The target is a cobalt chelatase from Tissierellia.

Target sequence: MKGITVCFFGTTHMDTYNACIKPIFDYVKNEYGKEYEVEMAFTSRIIKKRLKDRGVMDVKNEKEALDHFKSLGIDEPIVFSTHLLEGLEYEKILSLKEFYPGLRVSKPLFADKDAINEFTKKAIFPEDECTVWMGHGTSHKVDDVYDYCDECFKKNGGENVFVATVEGRRSLETILPELEKFKDKKITLRPMMLVSGDHAKNDMAGDEPDSWKSILTQKGFKVEAVLKGLGEFDFAREMFYDRLKEVL

Starting nanobody (VHH), numbered sequentially along the chain: QVQLQESGGGLVQAGGSLRLSCAASGTISKYNEMGWYRQAPGKEREFVAAIRRSGSTIYADSVKGRFTISRDNAKNTVYLQMNSLKPEDTAVYYCAVSKINYYTDTLKEYWGQGTQVTVSS

Structure prediction before any mutation:
Amino acid sequence: MKGITVCFFGTTHMDTYNACIKPIFDYVKNEYGKEYEVEMAFTSRIIKKRLKDRGVMDVKNEKEALDHFKSLGIDEPIVFSTHLLEGLEYEKILSLKEFYPGLRVSKPLFADKDAINEFTKKAIFPEDECTVWMGHGTSHKVDDVYDYCDECFKKNGGENVFVATVEGRRSLETILPELEKFKDKKITLRPMMLVSGDHAKNDMAGDEPDSWKSILTQKGFKVEAVLKGLGEFDFAREMFYDRLKEVL
Amino acid sequence: QVQLQESGGGLVQAGGSLRLSCAASGTISKYNEMGWYRQAPGKEREFVAAIRRSGSTIYADSVKGRFTISRDNAKNTVYLQMNSLKPEDTAVYYCAVSKINYYTDTLKEYWGQGTQVTVSS
Repeated sequence: MKGITVCFFGTTHMDTYNACIKPIFDYVKNEYGKEYEVEMAFTSRIIKKRLKDRGVMDVKNEKEALDHFKSLGIDEPIVFSTHLLEGLEYEKILSLKEFYPGLRVSKPLFADKDAINEFTKKAIFPEDECTVWMGHGTSHKVDDVYDYCDECFKKNGGENVFVATVEGRRSLETILPELEKFKDKKITLRPMMLVSGDHAKNDMAGDEPDSWKSILTQKGFKVEAVLKGLGEFDFAREMFYDRLKEVL
Repeated sequence: QVQLQESGGGLVQAGGSLRLSCAASGTISKYNEMGWYRQAPGKEREFVAAIRRSGSTIYADSVKGRFTISRDNAKNTVYLQMNSLKPEDTAVYYCAVSKINYYTDTLKEYWGQGTQVTVSS
């Protein structure tokens, strides 16, 4: 018996769960469920506890899922990581190899330059708009991936496509001078995140003066926020599934 | 550190209505969630309703359609409108606000002292 734990950070937003998380989990279970025991895990302790306390779901965390596999005699379990970057959260998952010998962990979506190039080729939007991707950003050195994503968009014909982050070095303010060239176009804000969670709903699309939508609107741009996470795009799902295939 | 004070509880007949208020000593608009919980004698504290920073709302199944959570950020106050009250709604109702850091996966919660709601048959 083999095992796959499909690991998500998680969400308490059930519309997001149904649009992103459940379809990815169901695909893996339908494709591999005859050969593999397939389980879902949420890595956020806060989200897990909230879902349980509110009677919505009782989902395992990654350790509980791996312990369950051990109890079934599965000694080479797989973690399908749905992270974008090889950052601190991904490194925590890798550290589980110390406690679960034989554990294999899929790479994050943007683990290499070829994947970033593929993503920027496939994430094409109308040239009569300007797309701004909001990544989370991080203090970890992998924050540089957002710079490379922006460069790859430009290399692949996306002069009208920008990447910036909430908390990384490449801030909204960093890209404002370049955005001025697109003042006559609609700015479409999109989360560069698996799910459209609190950052997308508040920091990107919120009504507070410091949201990206508010900041850009006050600067005279016409702005629309699209609350569609990467896990809702067929092409992005396929790229995640390719990461799983690498460790099967 | 914010302090929370609930008010508006009391005795009401079944089918009646009450409006609970939760006044905060500081700014609530930056908290990830604000909500109401309740605890009946001899039972565990249970979730009632929450409103997220985005304005979206969440309700326990037992209160859907009867209770409405709202907030007034200018007054730093969270409200719970409770309609069509039943005897099983009898409990001490607690207000809470939550500050969540999703990178460190850490939570800080601040709780009020509670206000008694008693629904007579």

Every structure, and every gain, loss or tie described here, comes from computation rather than measurement.

## Trial 1

The replacements are N32D/I100W/Y103W. In the starting binder, Asn32 in CDR1 grazes target Asp198, while Ile100 and Tyr103 in CDR3 rest on target Ile46 and His136, respectively.

The set is computed to be unfavorable. Both tryptophans reach more of the target, Trp100 adding Phe9 and Ile47 and Trp103 adding Gly137. However, Asp32 holds no steady contact, and the binder loses hydrogen bonds from Ser54 to target Asn202 and from Tyr102 to target Asp198. These losses, perhaps with repulsion between Asp32 and Asp198, may outweigh the extra packing.

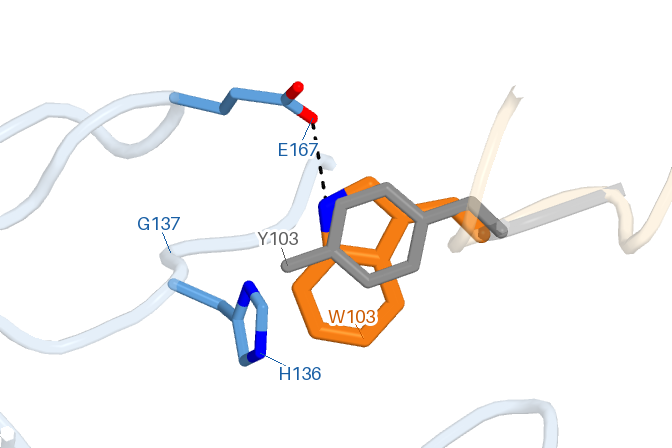
Y103W near target His136, Gly137 and Glu167, with the old side chain gray, the new one orange and target residues blue. Here and below, any dashes link polar atoms that lie close in one sampled model; the text counts only contacts that most of the models share.

## Trial 2

Y103N/D105S/E109Y alters three CDR3 residues. Tyr103 lies against target His136, Asp105 hydrogen-bonds to target Ser44 and the Arg45 backbone, and Glu109 forms a salt bridge with target Arg50.

The computed effect is strongly unfavorable, and the binder cannot be placed reliably. Giving up an aromatic contact and two acidic anchors at once is plausibly too much.

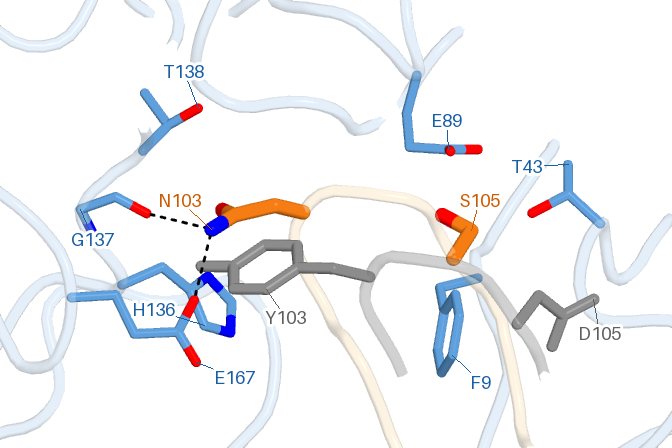
Y103N and D105S, with target residues including Glu89, His136 and Glu167.

## Trial 3

I100W is tested alone, replacing the CDR3 isoleucine that leans on target Ile46.

It is computed to be highly unfavorable. Trp100 still touches only Ile46, so the larger ring finds no new partner. The contacts do not explain the size of the penalty.

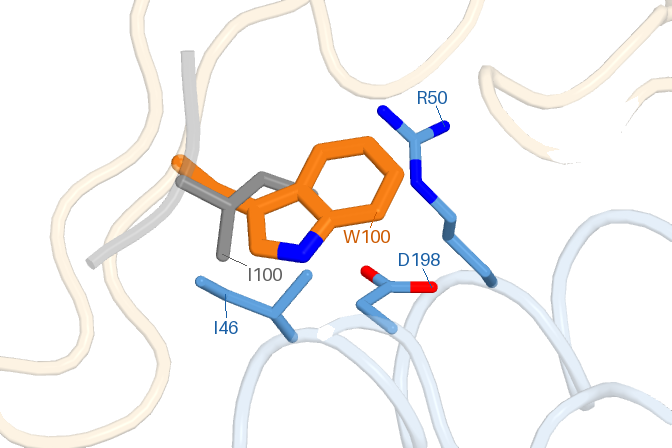
I100W beside target Ile46, Arg50 and Asp198.

## Trial 4

In S29A/A50K/R53W, CDR1 Ser29 only brushes target Glu208. In CDR2, Ala50 brushes target Arg54 and Arg53 sits against target Asn202.

The combination is computed to be very unfavorable, with no trustworthy binding mode. Lys50 would bring positive charge toward Arg54, and Trp53 removes it from an acidic neighborhood, so either could contribute.

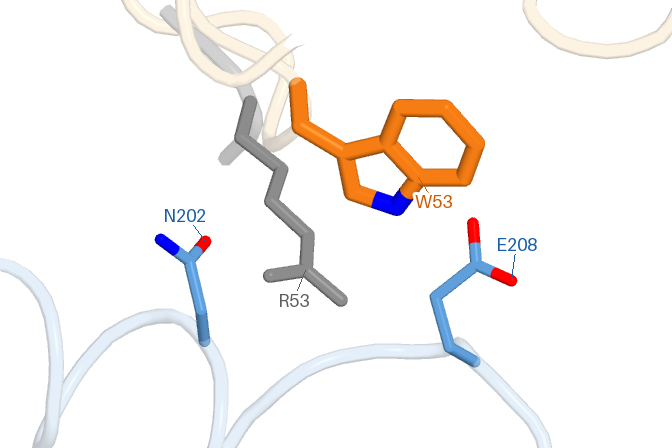
R53W near target Asn202 and Glu208, with the variant laid onto the earlier design's pose.

## Trial 5

K99Y/Y102E changes CDR3. Lys99 has no lasting target contact, whereas Tyr102 packs against target Phe9, Ile47 and Asp198 and hydrogen-bonds to the last.

This pair is computed to be favorable and becomes the incumbent. Tyr99 just reaches target His199, and Glu102 hydrogen-bonds to the Asp198 backbone despite their like charges. Binder Asn32 gains a hydrogen bond to Asp198, and Ile100 gains contact with target Arg50. The benefit may come from the loops settling differently, though neither replacement can be credited alone.

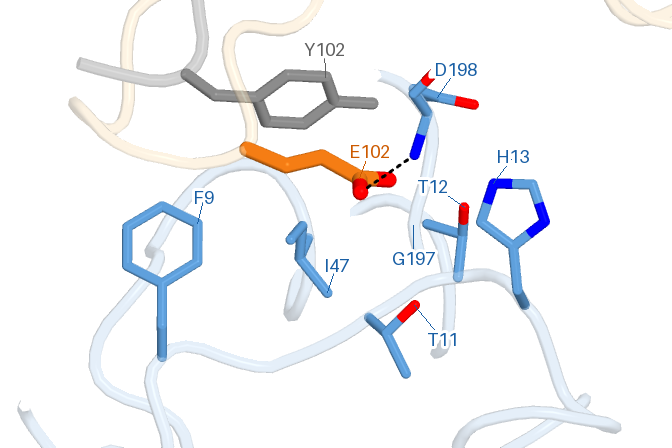
Y102E among target residues including Phe9, Ile47 and Asp198.

## Trial 6

Next comes Y99M/D105Y. Binder Tyr99 skims target His199, while Asp105 contacts target Phe9 and hydrogen-bonds to Ser44 and the backbone of Arg45 and Ile46.

Computation rates this as sharply unfavorable and leaves the binder's position uncertain. A carboxylate suits the exposed backbone NH groups at the start of a helix, a role tyrosine probably cannot fill.

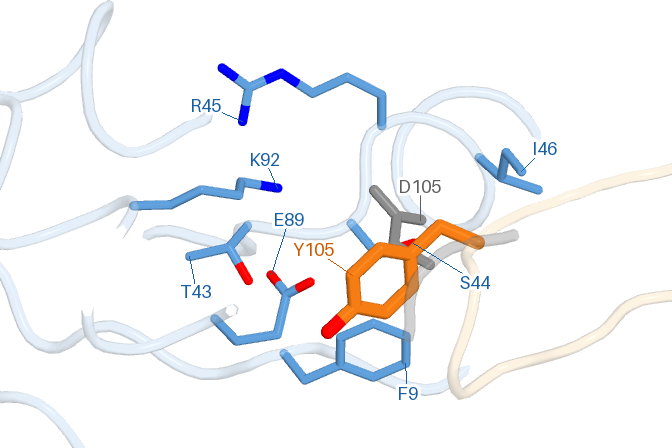
D105Y near target Phe9, Ser44, Arg45 and Ile46.

## Trial 7

I58V/D105S/T106P revisits binder Asp105 and its hydrogen bonds to target residues 44 to 46. CDR2 Ile58 and CDR3 Thr106 make glancing contact with target Arg54 and Ile46, respectively.

The computed result is heavily unfavorable. Ser105 makes only a backbone hydrogen bond to target Glu89, Val58 loses touch, and Pro106 remains marginal. Binder Arg52 also loses a hydrogen bond to target Thr12. The uncapped helix is a likely contributor.

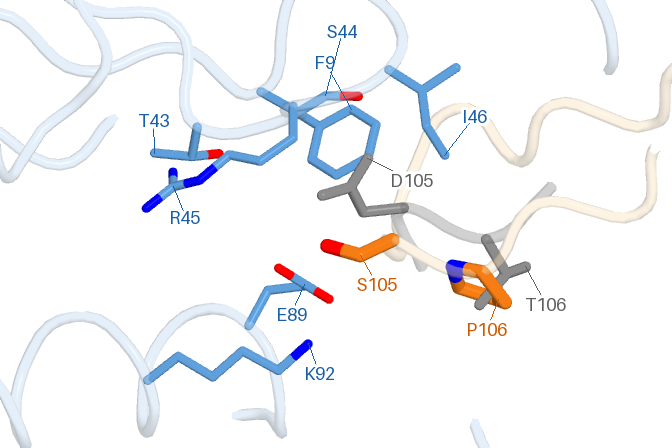
D105S and T106P, with target residues including Ser44, Ile46 and Glu89.

## Trial 8

I58V/S98M/D105E combines replacements at binder Ile58, marginal on target Arg54, at Ser98, hydrogen-bonded to target Arg50, and at the helix-capping Asp105.

Together they are computed to be strongly unfavorable, and no dependable complex emerges. Glu105 keeps the charge but may overreach, while Met98 cannot reproduce serine's hydrogen bond.

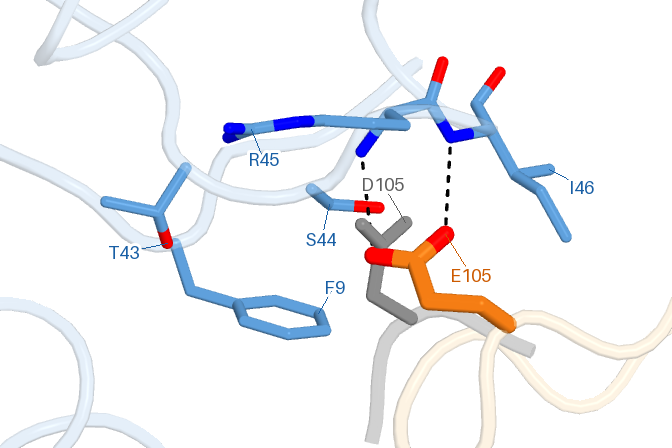
D105E beside target Phe9 and residues Thr43 to Ile46.

## Trial 9

The replacements are R53F/N101L. Binder Arg53 contacts target Asn202 and now forms a salt bridge with Glu208, while CDR3 Asn101 lightly touches target Phe9, His136, Glu167 and His199.

A large unfavorable effect is computed. Neither new side chain keeps a steady contact, and binder Asn32, Ile100 and Glu102 lose packing. Hydrophobic groups seem poorly matched to these mostly polar surroundings.

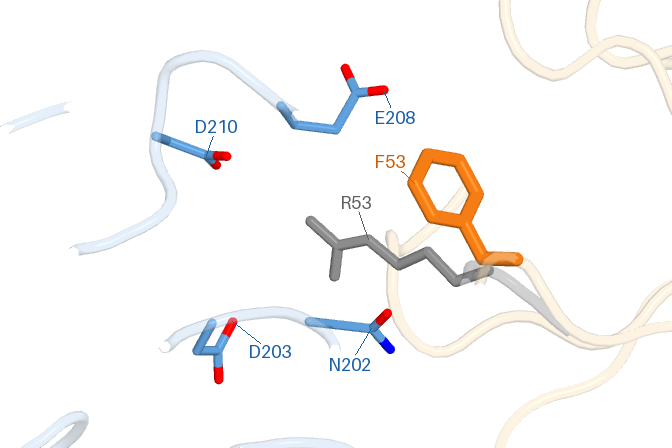
R53F near target Asn202, Asp203, Glu208 and Asp210.

## Trial 10

I100W/Y103W/L107E enlarges two CDR3 side chains and charges a third. Ile100 lies against target Ile46 and Arg50, Tyr103 against His136, and Leu107 against Ile46.

The trio is computed to be favorable and is carried forward as the incumbent. The pose shifts. Trp100 spans target Phe9, Thr12, Ile46 and Ile47 and hydrogen-bonds to Asp198, while Trp103 meets Leu84, His136 and Met193. Glu107 takes up the hydrogen bonds to Ser44 and the Arg45 and Ile46 backbone previously made by binder Asp105. Binder Lys30 gains a salt bridge with target Glu208, although Glu33 loses its bridge with Arg50.

Both tryptophans appeared in unfavorable trial 1, so their value seems to depend on context, perhaps Glu107 or the replacements inherited from trial 5.

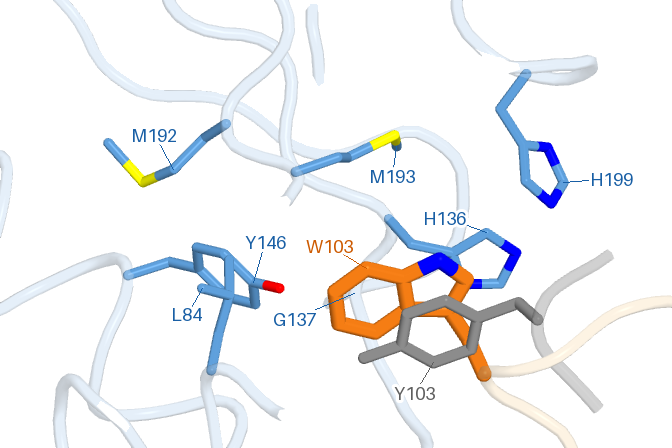
Y103W among target residues including Leu84, His136 and Met193.

## Trial 11

E33L/T104L introduces two leucines. CDR1 Glu33 hydrogen-bonds to target Thr12 and pairs with Arg54, while CDR3 Thr104 grazes target Leu88, His136 and Glu167.

This is computed to be markedly unfavorable. Leu33 contacts target Arg50 and Leu104 contacts His136, but Glu33's polar bonds vanish, as do salt bridges from binder Lys30 and Asp105. Binder Arg52 also sits close to target Arg54, a repulsion that Glu33 may have offset.

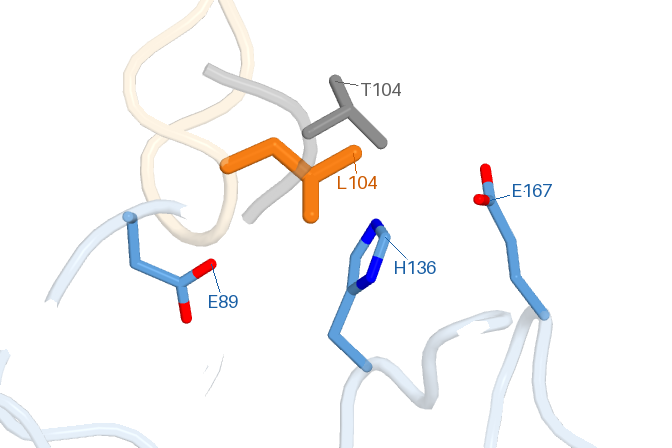
T104L near target Glu89, His136 and Glu167.

## Trial 12

Before R53D/N101Y/E102F, binder Arg53 bridges to target Asp203 and Glu208, Asn101 hydrogen-bonds to target His136, and Glu102 rests on target Phe9.

The outcome is computed to be severely unfavorable, without a credible pose. Asp53 would face two like charges, and the added rings may crowd CDR3.

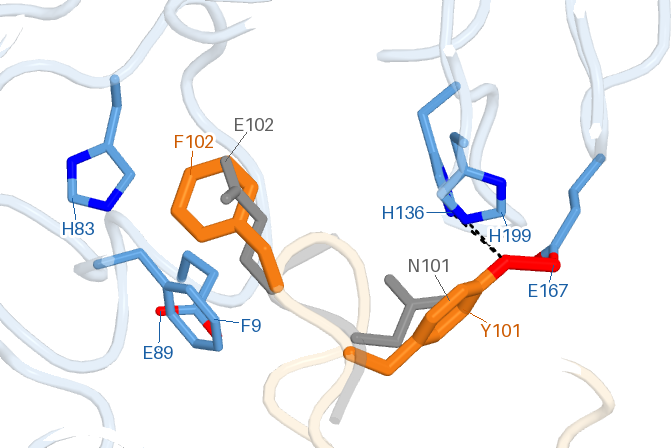
N101Y and E102F, with target residues including Phe9, His136 and His199.

## Trial 13

R53Y/W103L/E109D involves binder Arg53, paired with target Asp203 and Glu208; Trp103, against target Leu84, His136 and Met193; and Glu109, paired with target Arg50.

These are computed to be very unfavorable, and the docking becomes unreliable. Lost charge, a smaller hydrophobic surface and shorter reach could each matter.

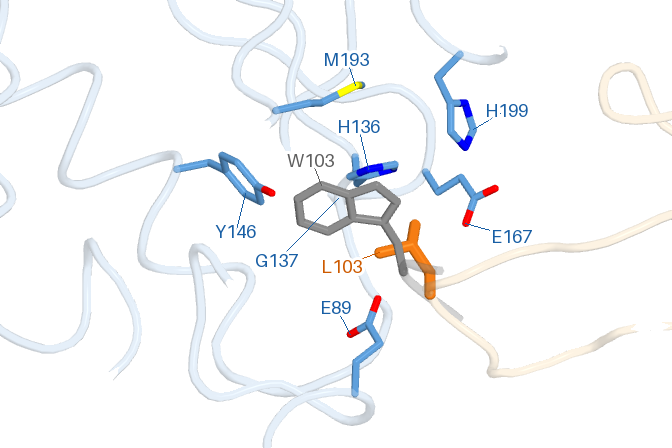
W103L near target residues including His136, Met193 and His199.

## Trial 14

N101D/E102S moves a negative charge one place along CDR3. Asn101 hydrogen-bonds to target His136, and Glu102 touches target Phe9.

The computed change is strongly unfavorable. The pose shifts, Asp101 has no stable partner, and Ser102 only grazes target Glu167. Binder Glu33 regains target Arg50 but loses Thr12, and framework Tyr37 leaves Arg50. The two original residues may help hold the loop in register.

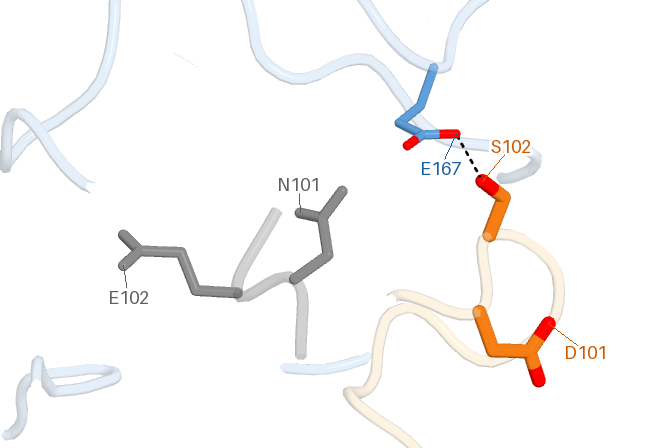
E102S and N101D near target Glu167, with the old binder laid onto the new pose.

## Trial 15

Y99H/E107Y replaces binder Tyr99, in slight contact with target Ile46, and Glu107, which hydrogen-bonds to target Ser44 and the Arg45 and Ile46 backbone.

The pair is computed to be highly unfavorable, and no convincing arrangement is found. As in trial 6, tyrosine displaces the capping carboxylate, which is the likelier cause.

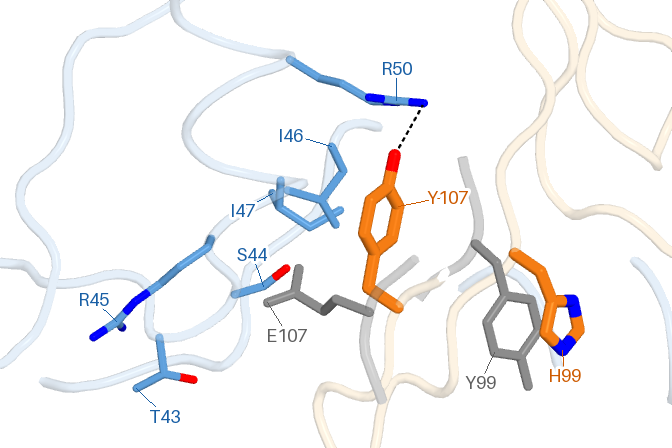
E107Y and Y99H, with target residues including Ser44, Arg45 and Ile46.

## Trial 16

S29I/S54F swaps two peripheral serines. CDR1 Ser29 brushes target Glu208, and CDR2 Ser54 brushes target Asn202.

The effect is computed to be unfavorable. Phe54 settles against target Lys201 and Ile29 remains marginal, but binder Lys30 loses its salt bridges with target Glu208 and Asp210. The new packing apparently does not repay that loss.

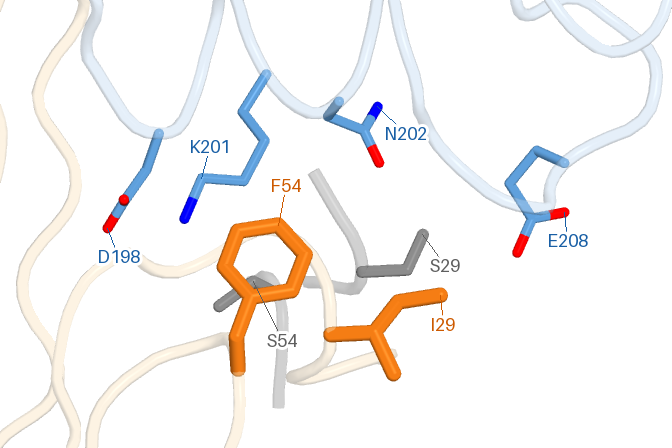
S54F and S29I near target Asp198, Lys201, Asn202 and Glu208.

## Trial 17

S98D changes only the CDR3 serine that hydrogen-bonds to target Arg50.

It is computed to be favorable and gives a new incumbent. Asp98 forms a salt bridge with Arg50 and contacts target Ile46, while binder Trp100 adds packing against target Asp198. Turning a neutral hydrogen bond into a charge pair probably explains the gain, despite binder Arg52 lying near target Arg54.

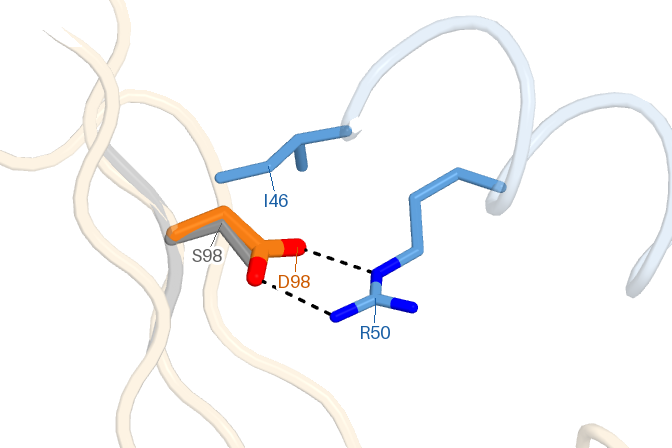
S98D beside target Ile46 and Arg50.

## The resulting design

The overall best carries S98D/K99Y/I100W/Y102E/Y103W/L107E, all in CDR3. It is computed to be far more favorable than the start, with a confidently predicted interface.

Final sequence: QVQLQESGGGLVQAGGSLRLSCAASGTISKYNEMGWYRQAPGKEREFVAAIRRSGSTIYADSVKGRFTISRDNAKNTVYLQMNSLKPEDTAVYYCAVDYWNEWTDTEKEYWGQGTQVTVSS

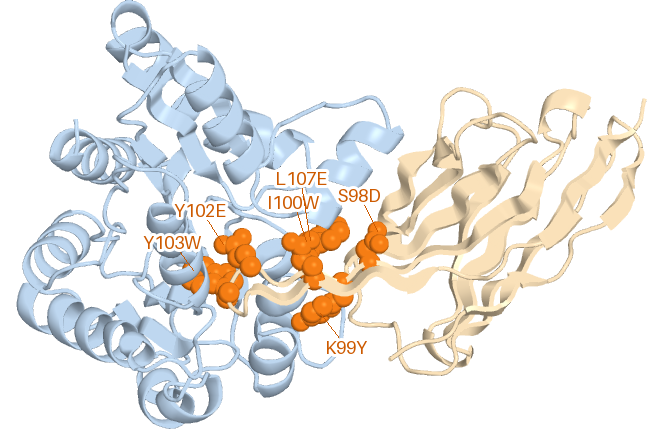
The whole final complex, with the target pale blue, the binder pale orange and side chains that differ from the start as orange spheres.

The predictions favor acidic binder residues along the target's basic helix: Asp98 and Glu109 at Arg50, Glu33 at Arg54, and a carboxylate, here Glu107, capping Ser44 to Ile46. They favor the opposite charge at target Asp203, Glu208 and Asp210, supplied by binder Lys30 and Arg53.

Large aromatics suit the patches around target Phe9, Ile46 and Ile47 (binder Trp100) and His136 and Met193 (binder Trp103), but only in a supporting context, since I100W alone is strongly unfavorable in the starting binder. Binder Asn32 and Asn101 add hydrogen bonds to target Asp198 and His136.

The predictions argue against removing the helix cap, trading salt bridges for hydrophobic bulk, or replacing binder Arg53 or Asn101, although these warnings rest on combined replacements rather than isolated ones.